Substitutions in a minibinder against LPP20 lipoprotein

Target, LPP20 lipoprotein from Rhodohalobacter mucosus: MSGILLLTLSSCATTDQGRDEGDASVEETAGTNQPSWYSALTTSKSDSASFTGFARAVSADREEARELSEQTAIKNLRFEIDRYAEEIRRELTAGGANGSLESAAFIRNLRNAVESMPVGDAMTETEFFGEGSVVHAFTRVSISSQAVIDMLSAQINHDDFVELLRQKAAS

Starting binder: SRRRRRRRVLRELMRLFRRKRRRARSEDERERLDDAMSQLQAIAREGDITAKDFHYYVSFANIESDEEARRILRAL

In silico complex, binder last:
């Protein structure tokens, strides 16, 4: 498997899953040891300026916590990009238009474009919090919306898709 | 056969996605599951779904660590 997203769930599931139906001690509301920007309920976001992925990882080893949180934040960043593109695909196929966008070939092409997107220029920030023998690493990874739009436009060979992608970016 | 096995995996995975969607606690979680189901179904309509597709959408839905998801994927 490509290095796409398998690592994200173990970090989010392990640490962000302090909330379940039978456990009132969920970390969402009692997180005194987390950055102000972190929420267990929000793993990614985007706006006109940037796309951002967020993650928390827990380990006895500080470097392992950093690596897991960074890998997971990057996975969540790629998910945000995919979600944004999926909204465009759905808008263009509403009412039965643009049938080629519903093909497996197009969906896989879009998936490949997101997976291969270089995120090396992304801004990465990690904050550490410690409790006893474990370290919590909280990472956010952010890339400009214009960079995302430009890279998708270069990889996707569908005029209406690219046009709508750019229109939404300009608004 | 491989095709029959994959269709069985598809049915089980879609059932799991719908269950997770009903129990989702956040809009992010619901949107990931909705998008995973929609894209996976679109691929499956063409009858050529692969093991990589299944693994991708389990990861996309953020349930890679789920024991039932792992059991379903082992059937591939």
């Amino acid at each position: 498997m490509s290095g796409i997203l398998l690592l994200t769930l173990s970090s989010c599931a392990t640490t962000d899953q302090g909330r379940d139906e039978g456990d009132a001690s969920v970390e969402e509301t009692a997180g005194t040891n987390q950055p102000s920007w972190y929420s267990a309920l929000t793993t990614s976001k985007s706006d006109s300026a940037s796309f951002t992925g967020f993650a928390r990882a827990v380990s006895a080893d500080r470097e392992e916590a950093r690596e897991l949180s960074e890998q997971t934040a990057i996975k969540n960043l790629r998910f945000e990009i995919d979600r944004y593109a999926e909204e465009i695909r759905r808008e263009l196929t509403a009412g039965g238009a643009n049938g080629s966008l519903e093909s497996a070939a197009f969906i896989r092409n879009l998936r490949n474009a997101v997976e291969s997107m270089p995120v090396g220029d992304a801004m990465t920030e990690t904050e550490f919090f410690g409790e006893g023998s474990v370290v919590h690493a909280f990472t956010r990874v952010s890339i400009s919306s214009q960079a995302v739009i430009d890279m998708l436009s270069a990889q996707i060979n569908h005029d209406d898709f690219v046009e709508l992608l750019r229109q939404k970016a300009a608004s | 056969s491989r095709r029959r096995r994959r269709r069985r995996v598809l049915r089980e995975l879609m059932r799991l996605f719908r269950r997770k969607r009903r129990r989702a606690r956040s809009e992010d979680e619901r949107e990931r599951l909705d998008d995973a189901m929609s894209q996976l179904q679109a691929i499956a309509r063409e009858g050529d779904i692969t093991a990589k597709d299944f693994h991708y959408y389990v990861s996309f839905a953020n349930i890679e660590s789920d024991e039932e998801a792992r059991r379903i994927l082992r059937a591939l």

All structures and binding changes here are computed predictions, not measurements.

Variant 1. Val58Phe + Phe60Trp + Ser65Asp. Of these binder residues, only Phe60 makes steady contact, against target Phe79 and Asp82. Once the substitutions are introduced, predicted binding weakens, and the starting design stays. Trp60 keeps both partners and the other two stay out of contact, but the binder shifts. The larger ring may fit poorly, though its effect is not isolated.

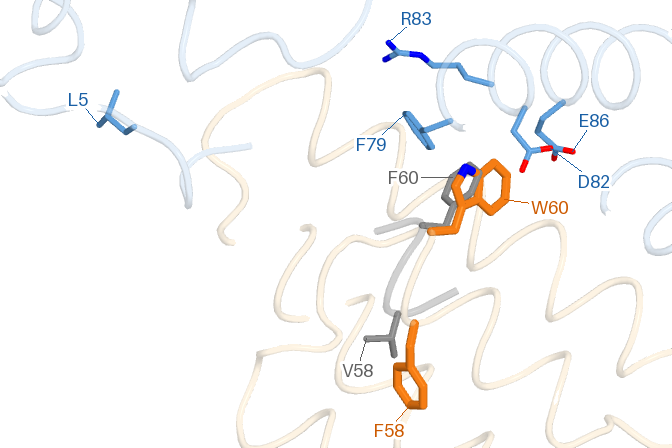
Phe60Trp and Val58Phe with target Phe79 and Asp82; old side chains are gray, new ones orange and target residues blue. Each close-up shows one of several predicted models, with close polar atoms joined by dashes; the text follows the consensus of the predictions, so the two can differ.

Variant 2. Asp28Thr + Glu31Ala + Glu46Phe. Asp28 and Glu31 form salt bridges with target Arg83, while Asp28 and Glu46 hydrogen-bond to the target backbone at Thr43 and Ala104, respectively. Here the substitutions sharply lower predicted binding and are dropped. Thr28 only grazes the target, Ala31 rests against target Arg83, and Phe46 meets target Glu102. Losing several polar links together probably explains the fall.

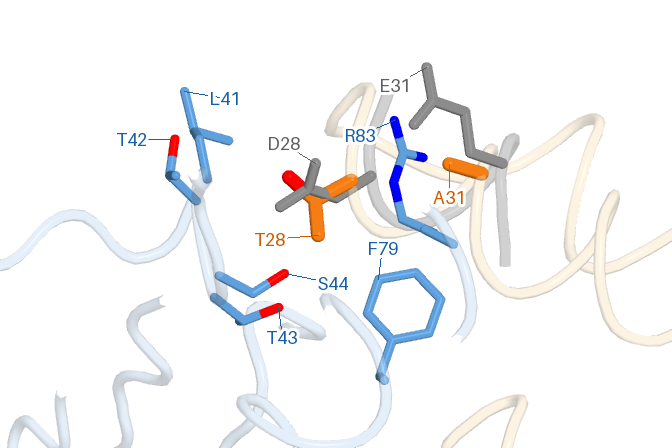
Asp28Thr and Glu31Ala with target Thr43, Phe79 and Arg83.

Variant 3. Glu31Val + Arg32Leu + Glu46Gly. Glu31 pairs with target Arg83, Arg32 hydrogen-bonds to target Thr43 and Asn76, and Glu46 lies against target Ser103 and Ala104. Judged against the best design so far, still the starting one, the variant's predicted hold is far looser. No reliable bound arrangement emerges, so the loss cannot be traced to a particular contact.

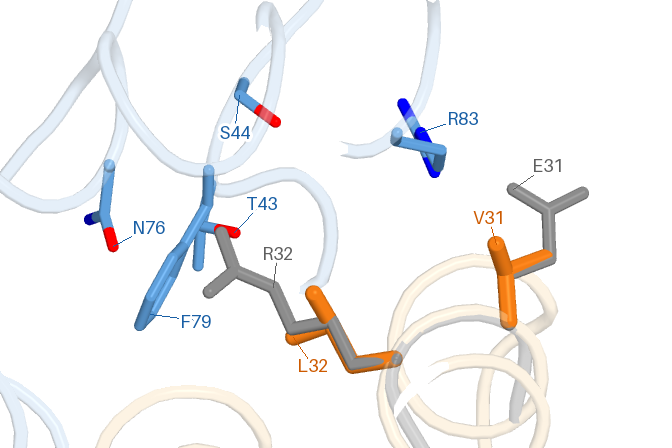
Arg32Leu and Glu31Val, overlaid on the earlier pose, with target Thr43, Asn76 and Arg83.

Variant 4. Lys52Glu. Lys52, in the binder's third helix, has no steady target contact. Where this substitution is made, predicted affinity is roughly preserved, and it is not kept. The pose shifts, but Glu52 also finds no partner, which may be why reversing the charge matters little.

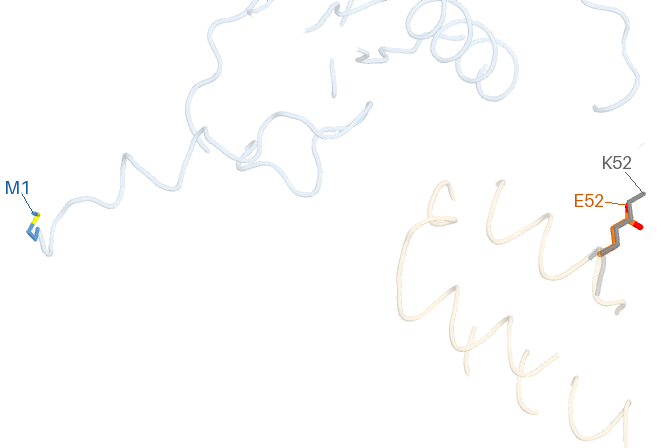
Lys52Glu with target Met1.

Variant 5. Phe60Ile + Asn62Ser + Glu64Asn. Phe60 touches target Phe79 and Asp82, Asn62 brushes the target, and Glu64 forms a salt bridge with target Lys75. The combination yields a binder predicted to grip less firmly, and is dropped. Ile60 keeps both partners, Ser62 and Asn64 make only faint contact, and binder Arg32 loses its bond to target Asn76. The missing polar links plausibly contribute.

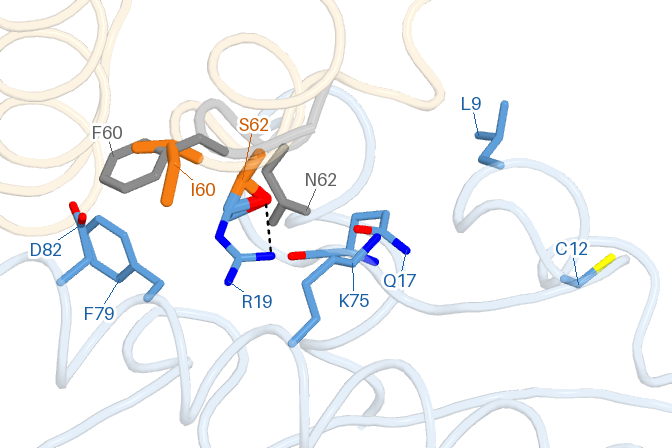
Asn62Ser and Phe60Ile with target Gln17, Lys75, Phe79 and Asp82.

Variant 6. Glu46Asp. Glu46, in the binder's second helix, touches target Ser103 and hydrogen-bonds to the backbone of target Ala104. In this model, the substitution appears to leave the binder no better or worse at binding, and it is not kept. Asp46 makes the same contacts, suggesting that either acid can reach this site.

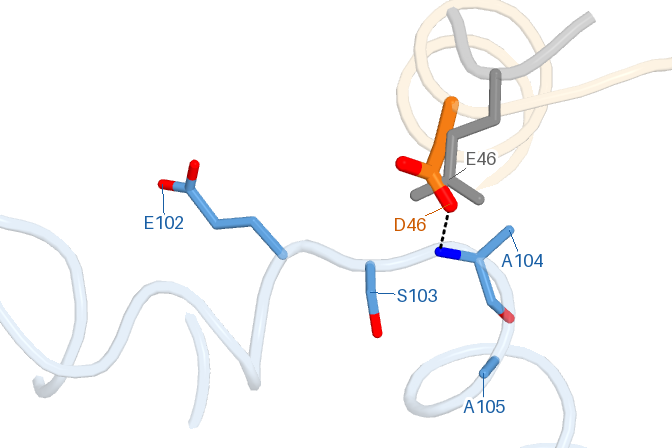
Glu46Asp with target Ser103 and Ala104.

Variant 7. Ala42Val + Asn62Leu + Ser65Pro. Ala42 grazes target Glu102 and Ile107, while the two loop residues touch little or nothing. Once these are introduced, the binder is predicted to be neither tighter nor weaker, so the starting design stays. Val42 nestles against target Glu102, Ser103 and Ile107, but binder Glu64 loses its salt bridge with target Lys75. Gains and losses may cancel.

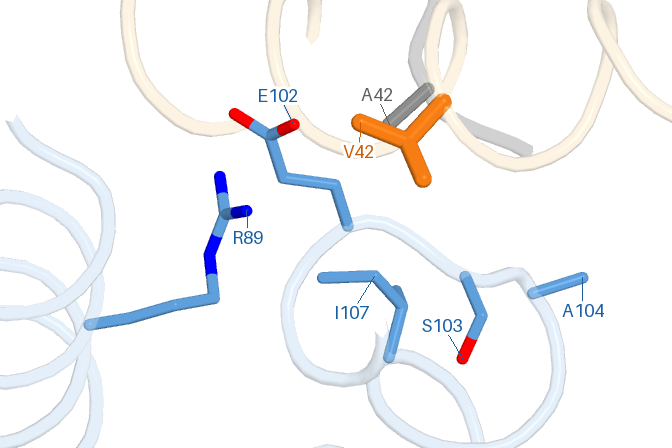
Ala42Val with target Glu102, Ser103 and Ile107.

Variant 8. Ile43Trp + Ile49Gln + Ser59Leu. Ile43 sits against target Ala104, Ile107 and Arg108, Ile49 brushes that arginine, and the Ser59 backbone hydrogen-bonds to target Lys75. Here the substitutions greatly lower predicted binding and are discarded. The binder can no longer be placed with confidence. Tryptophan may be too bulky for the Ile43 site, but no contacts are available to confirm this.

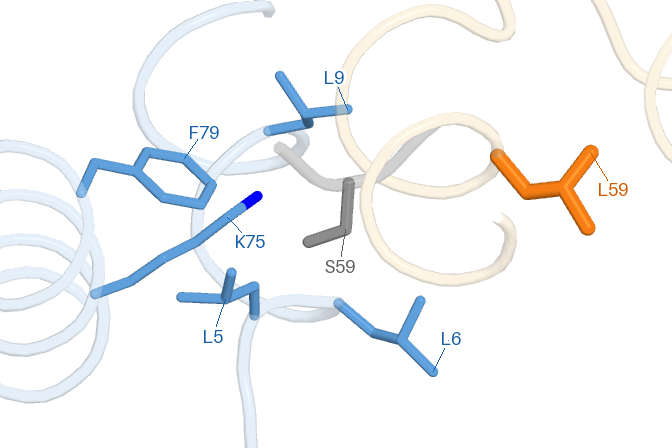
Ser59Leu, overlaid on the earlier pose, with target Lys75 and Phe79.

Variant 9. Asp35Phe. Asp35, in the second helix, forms a salt bridge with target Arg90 but sits close to the like charge of target Glu86. Judged against the best design so far, this variant's predicted hold is firmer, and it is carried forward. Phe35 lies against target Phe79, Asp82, Arg83 and Glu86. As the pose shifts, binder Phe60 also reaches target Lys75 and Arg78, and binder Lys52 pairs with target Glu115. Less repulsion and broader packing probably outweigh the salt bridges lost at binder positions 35 and 28.

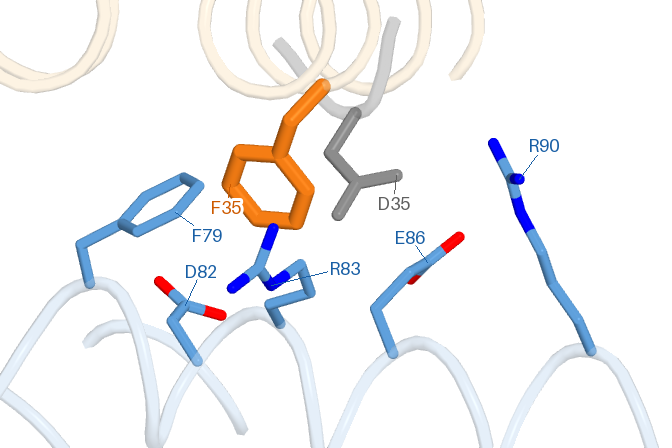
Asp35Phe with target Phe79, Asp82, Arg83, Glu86 and Arg90.

Variant 10. Glu12Arg + Glu46Asp + Tyr56His. Glu12 has no steady contact, Glu46 now only rests against target Ser103 and Ala104, and Tyr56 touches target Arg111 and Glu115 while hydrogen-bonding to target Asp82. Where these substitutions are made, predicted affinity climbs, and all three are carried forward. Asp46 restores the bond to the target's Ala104 backbone, His56 keeps the packing without the hydrogen bond, and Arg12 has no partner. Binder Lys52 loses its salt bridge. The restored bond may help, but Glu46Asp alone was neutral earlier, and no single substitution can be credited.

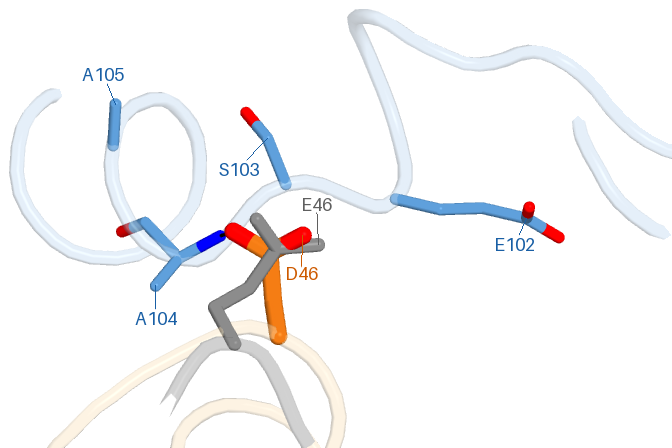
Glu46Asp with target Glu102, Ser103, Ala104 and Ala105.

Variant 11. Ala42Met. Ala42 now lightly touches target Arg89 and Ile107. The substitution yields a binder expected to grip about as firmly as the best design so far, and is not kept. Met42 makes fuller contact with both residues, so extra packing here seems to add little.

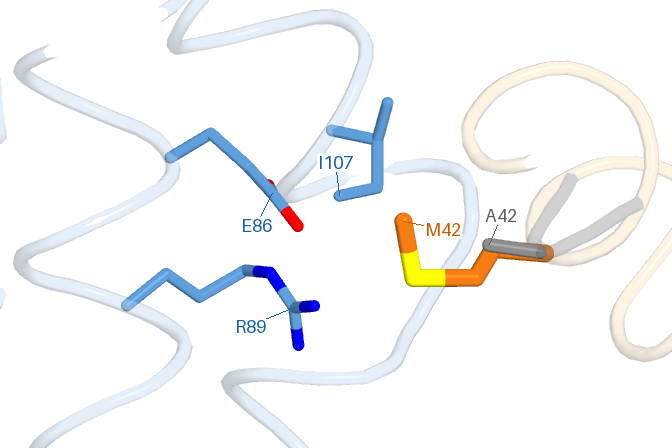
Ala42Met with target Glu86, Arg89 and Ile107.

Variant 12. Lys52His. Lys52 now just skims target Asn112. In this model, the substitution appears to leave binding no better or worse, and it is set aside. His52 only brushes target Arg111 and Glu115, consistent with a peripheral position.

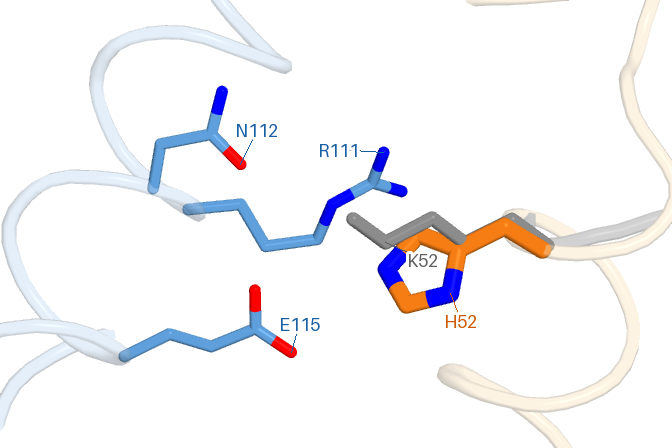
Lys52His with target Arg111, Asn112 and Glu115.

Variant 13. Arg32Tyr + Gln39Glu + Phe60Leu. Arg32 bonds to target Thr43 and Asn76, Gln39 grazes target Glu86 and Ile107, and Phe60 spans target Lys75, Arg78, Phe79 and Asp82. Once these are introduced, the binder is predicted to be weaker, and they are dropped. Tyr32 keeps the arginine's contacts, Glu39 pairs with target Arg89 but lies near acidic target Glu86, and Leu60 retains only target Phe79. Reduced packing and charge repulsion are both plausible causes.

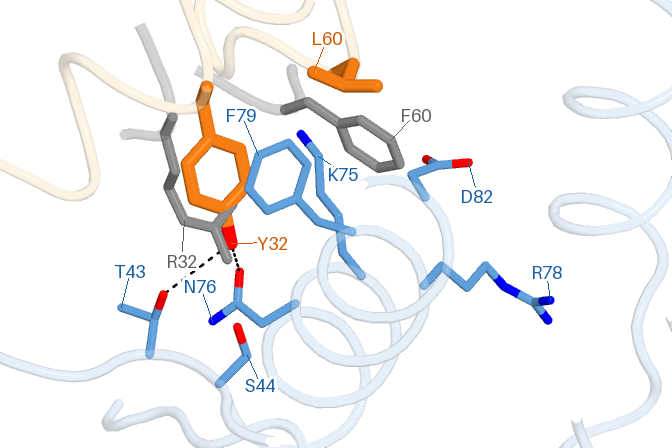
Arg32Tyr and Phe60Leu with target Thr43, Lys75, Asn76 and Phe79.

Variant 14. Ser26Thr. Ser26, in a binder loop, rests against target Leu41. Here the substitution keeps predicted binding steady and is not adopted. Thr26 touches the same leucine, and its added methyl group apparently offers little.

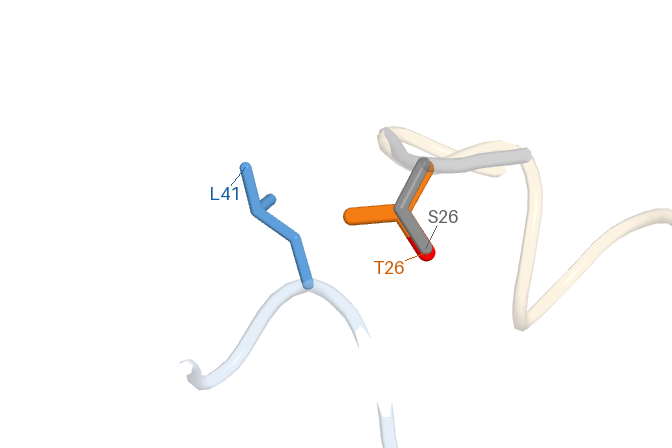
Ser26Thr with target Leu41.

Variant 15. Arg32Leu + Phe35His + His56Asn. Arg32 bonds to target Thr43 and Asn76, Phe35 covers the patch around target Phe79, and His56 touches target Arg111 and Glu115. Judged against the best design so far, the variant's predicted hold is much looser, and it is discarded. Leu32 cannot make the hydrogen bonds, His35 no longer lies against target Arg83, and Asn56 scarcely reaches target Arg111, which also loses its salt bridge with binder Asp53. Several weakened sites probably share the cost.

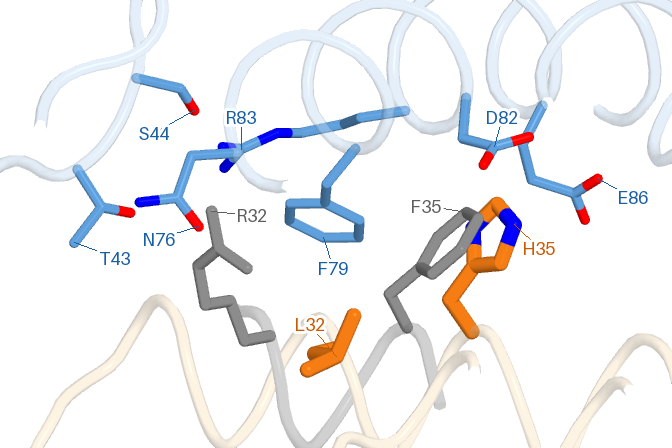
Phe35His and Arg32Leu with target Thr43, Asn76, Phe79 and Arg83.

Variant 16. Phe35His + Ser38Thr + Asp46Phe. Phe35 touches target Phe79, Asp82, Arg83 and Glu86, Ser38 hydrogen-bonds to target Arg90, and Asp46 to the backbone of target Ala104. Where these substitutions are made, predicted affinity slips, and they are dropped. His35 keeps its neighbours and bonds to target Asp82. Thr38 and Phe46 both lose the hydrogen bond, which may cost more than the wider packing of Phe46 returns.

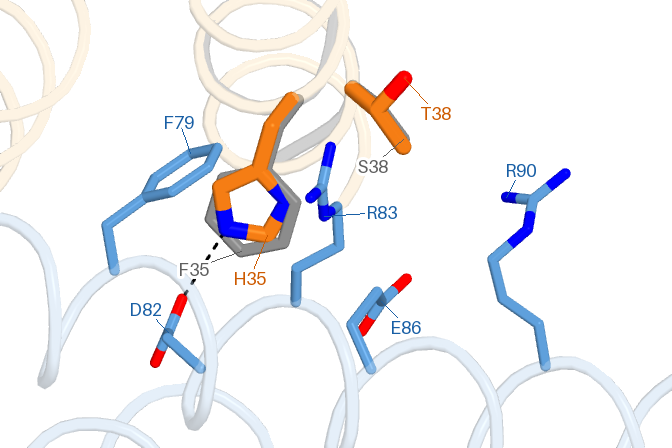
Phe35His and Ser38Thr with target Asp82, Glu86 and Arg90.

The best design overall carries Glu12Arg + Asp35Phe + Glu46Asp + Tyr56His. It is predicted to bind far better than the start, through a confidently modelled interface.

Final binder: SRRRRRRRVLRRLMRLFRRKRRRARSEDERERLDFAMSQLQAIARDGDITAKDFHHYVSFANIESDEEARRILRAL

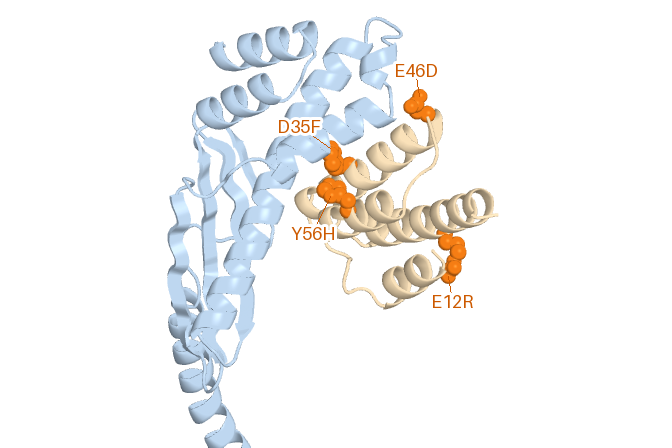
The whole final complex, with the target pale blue, the binder pale orange and side chains that differ from the start as orange spheres.

The predictions favor a binder that lays aromatic rings along the target helix around Phe79. Phenylalanine at binder position 35 is the only gain isolated by a single substitution, and Phe60 covers the adjoining surface. Every variant replacing either ring fares worse, though always with other substitutions present. Nearby, the favored design sets Ile43 against target Ala104 and Ile107, and His56 against target Arg111 and Glu115.

Around this core, the predictions favor polar anchors, on evidence largely from combined substitutions. Binder Asp28 and Arg32 hydrogen-bond to target Thr43, Arg32 also to target Asn76, Ser38 to target Arg90, and an acid at position 46 to the backbone of target Ala104. Binder acids at 31, 53 and 64 pair with target Arg83, Arg108 plus Arg111, and Lys75, respectively. Binder positions 26, 42 and 52 tolerate the substitutions tried without predicted gain. The results argue against placing an acid beside target Glu86, trading polar anchors for nonpolar side chains and, more tentatively, adding bulk at binder position 43.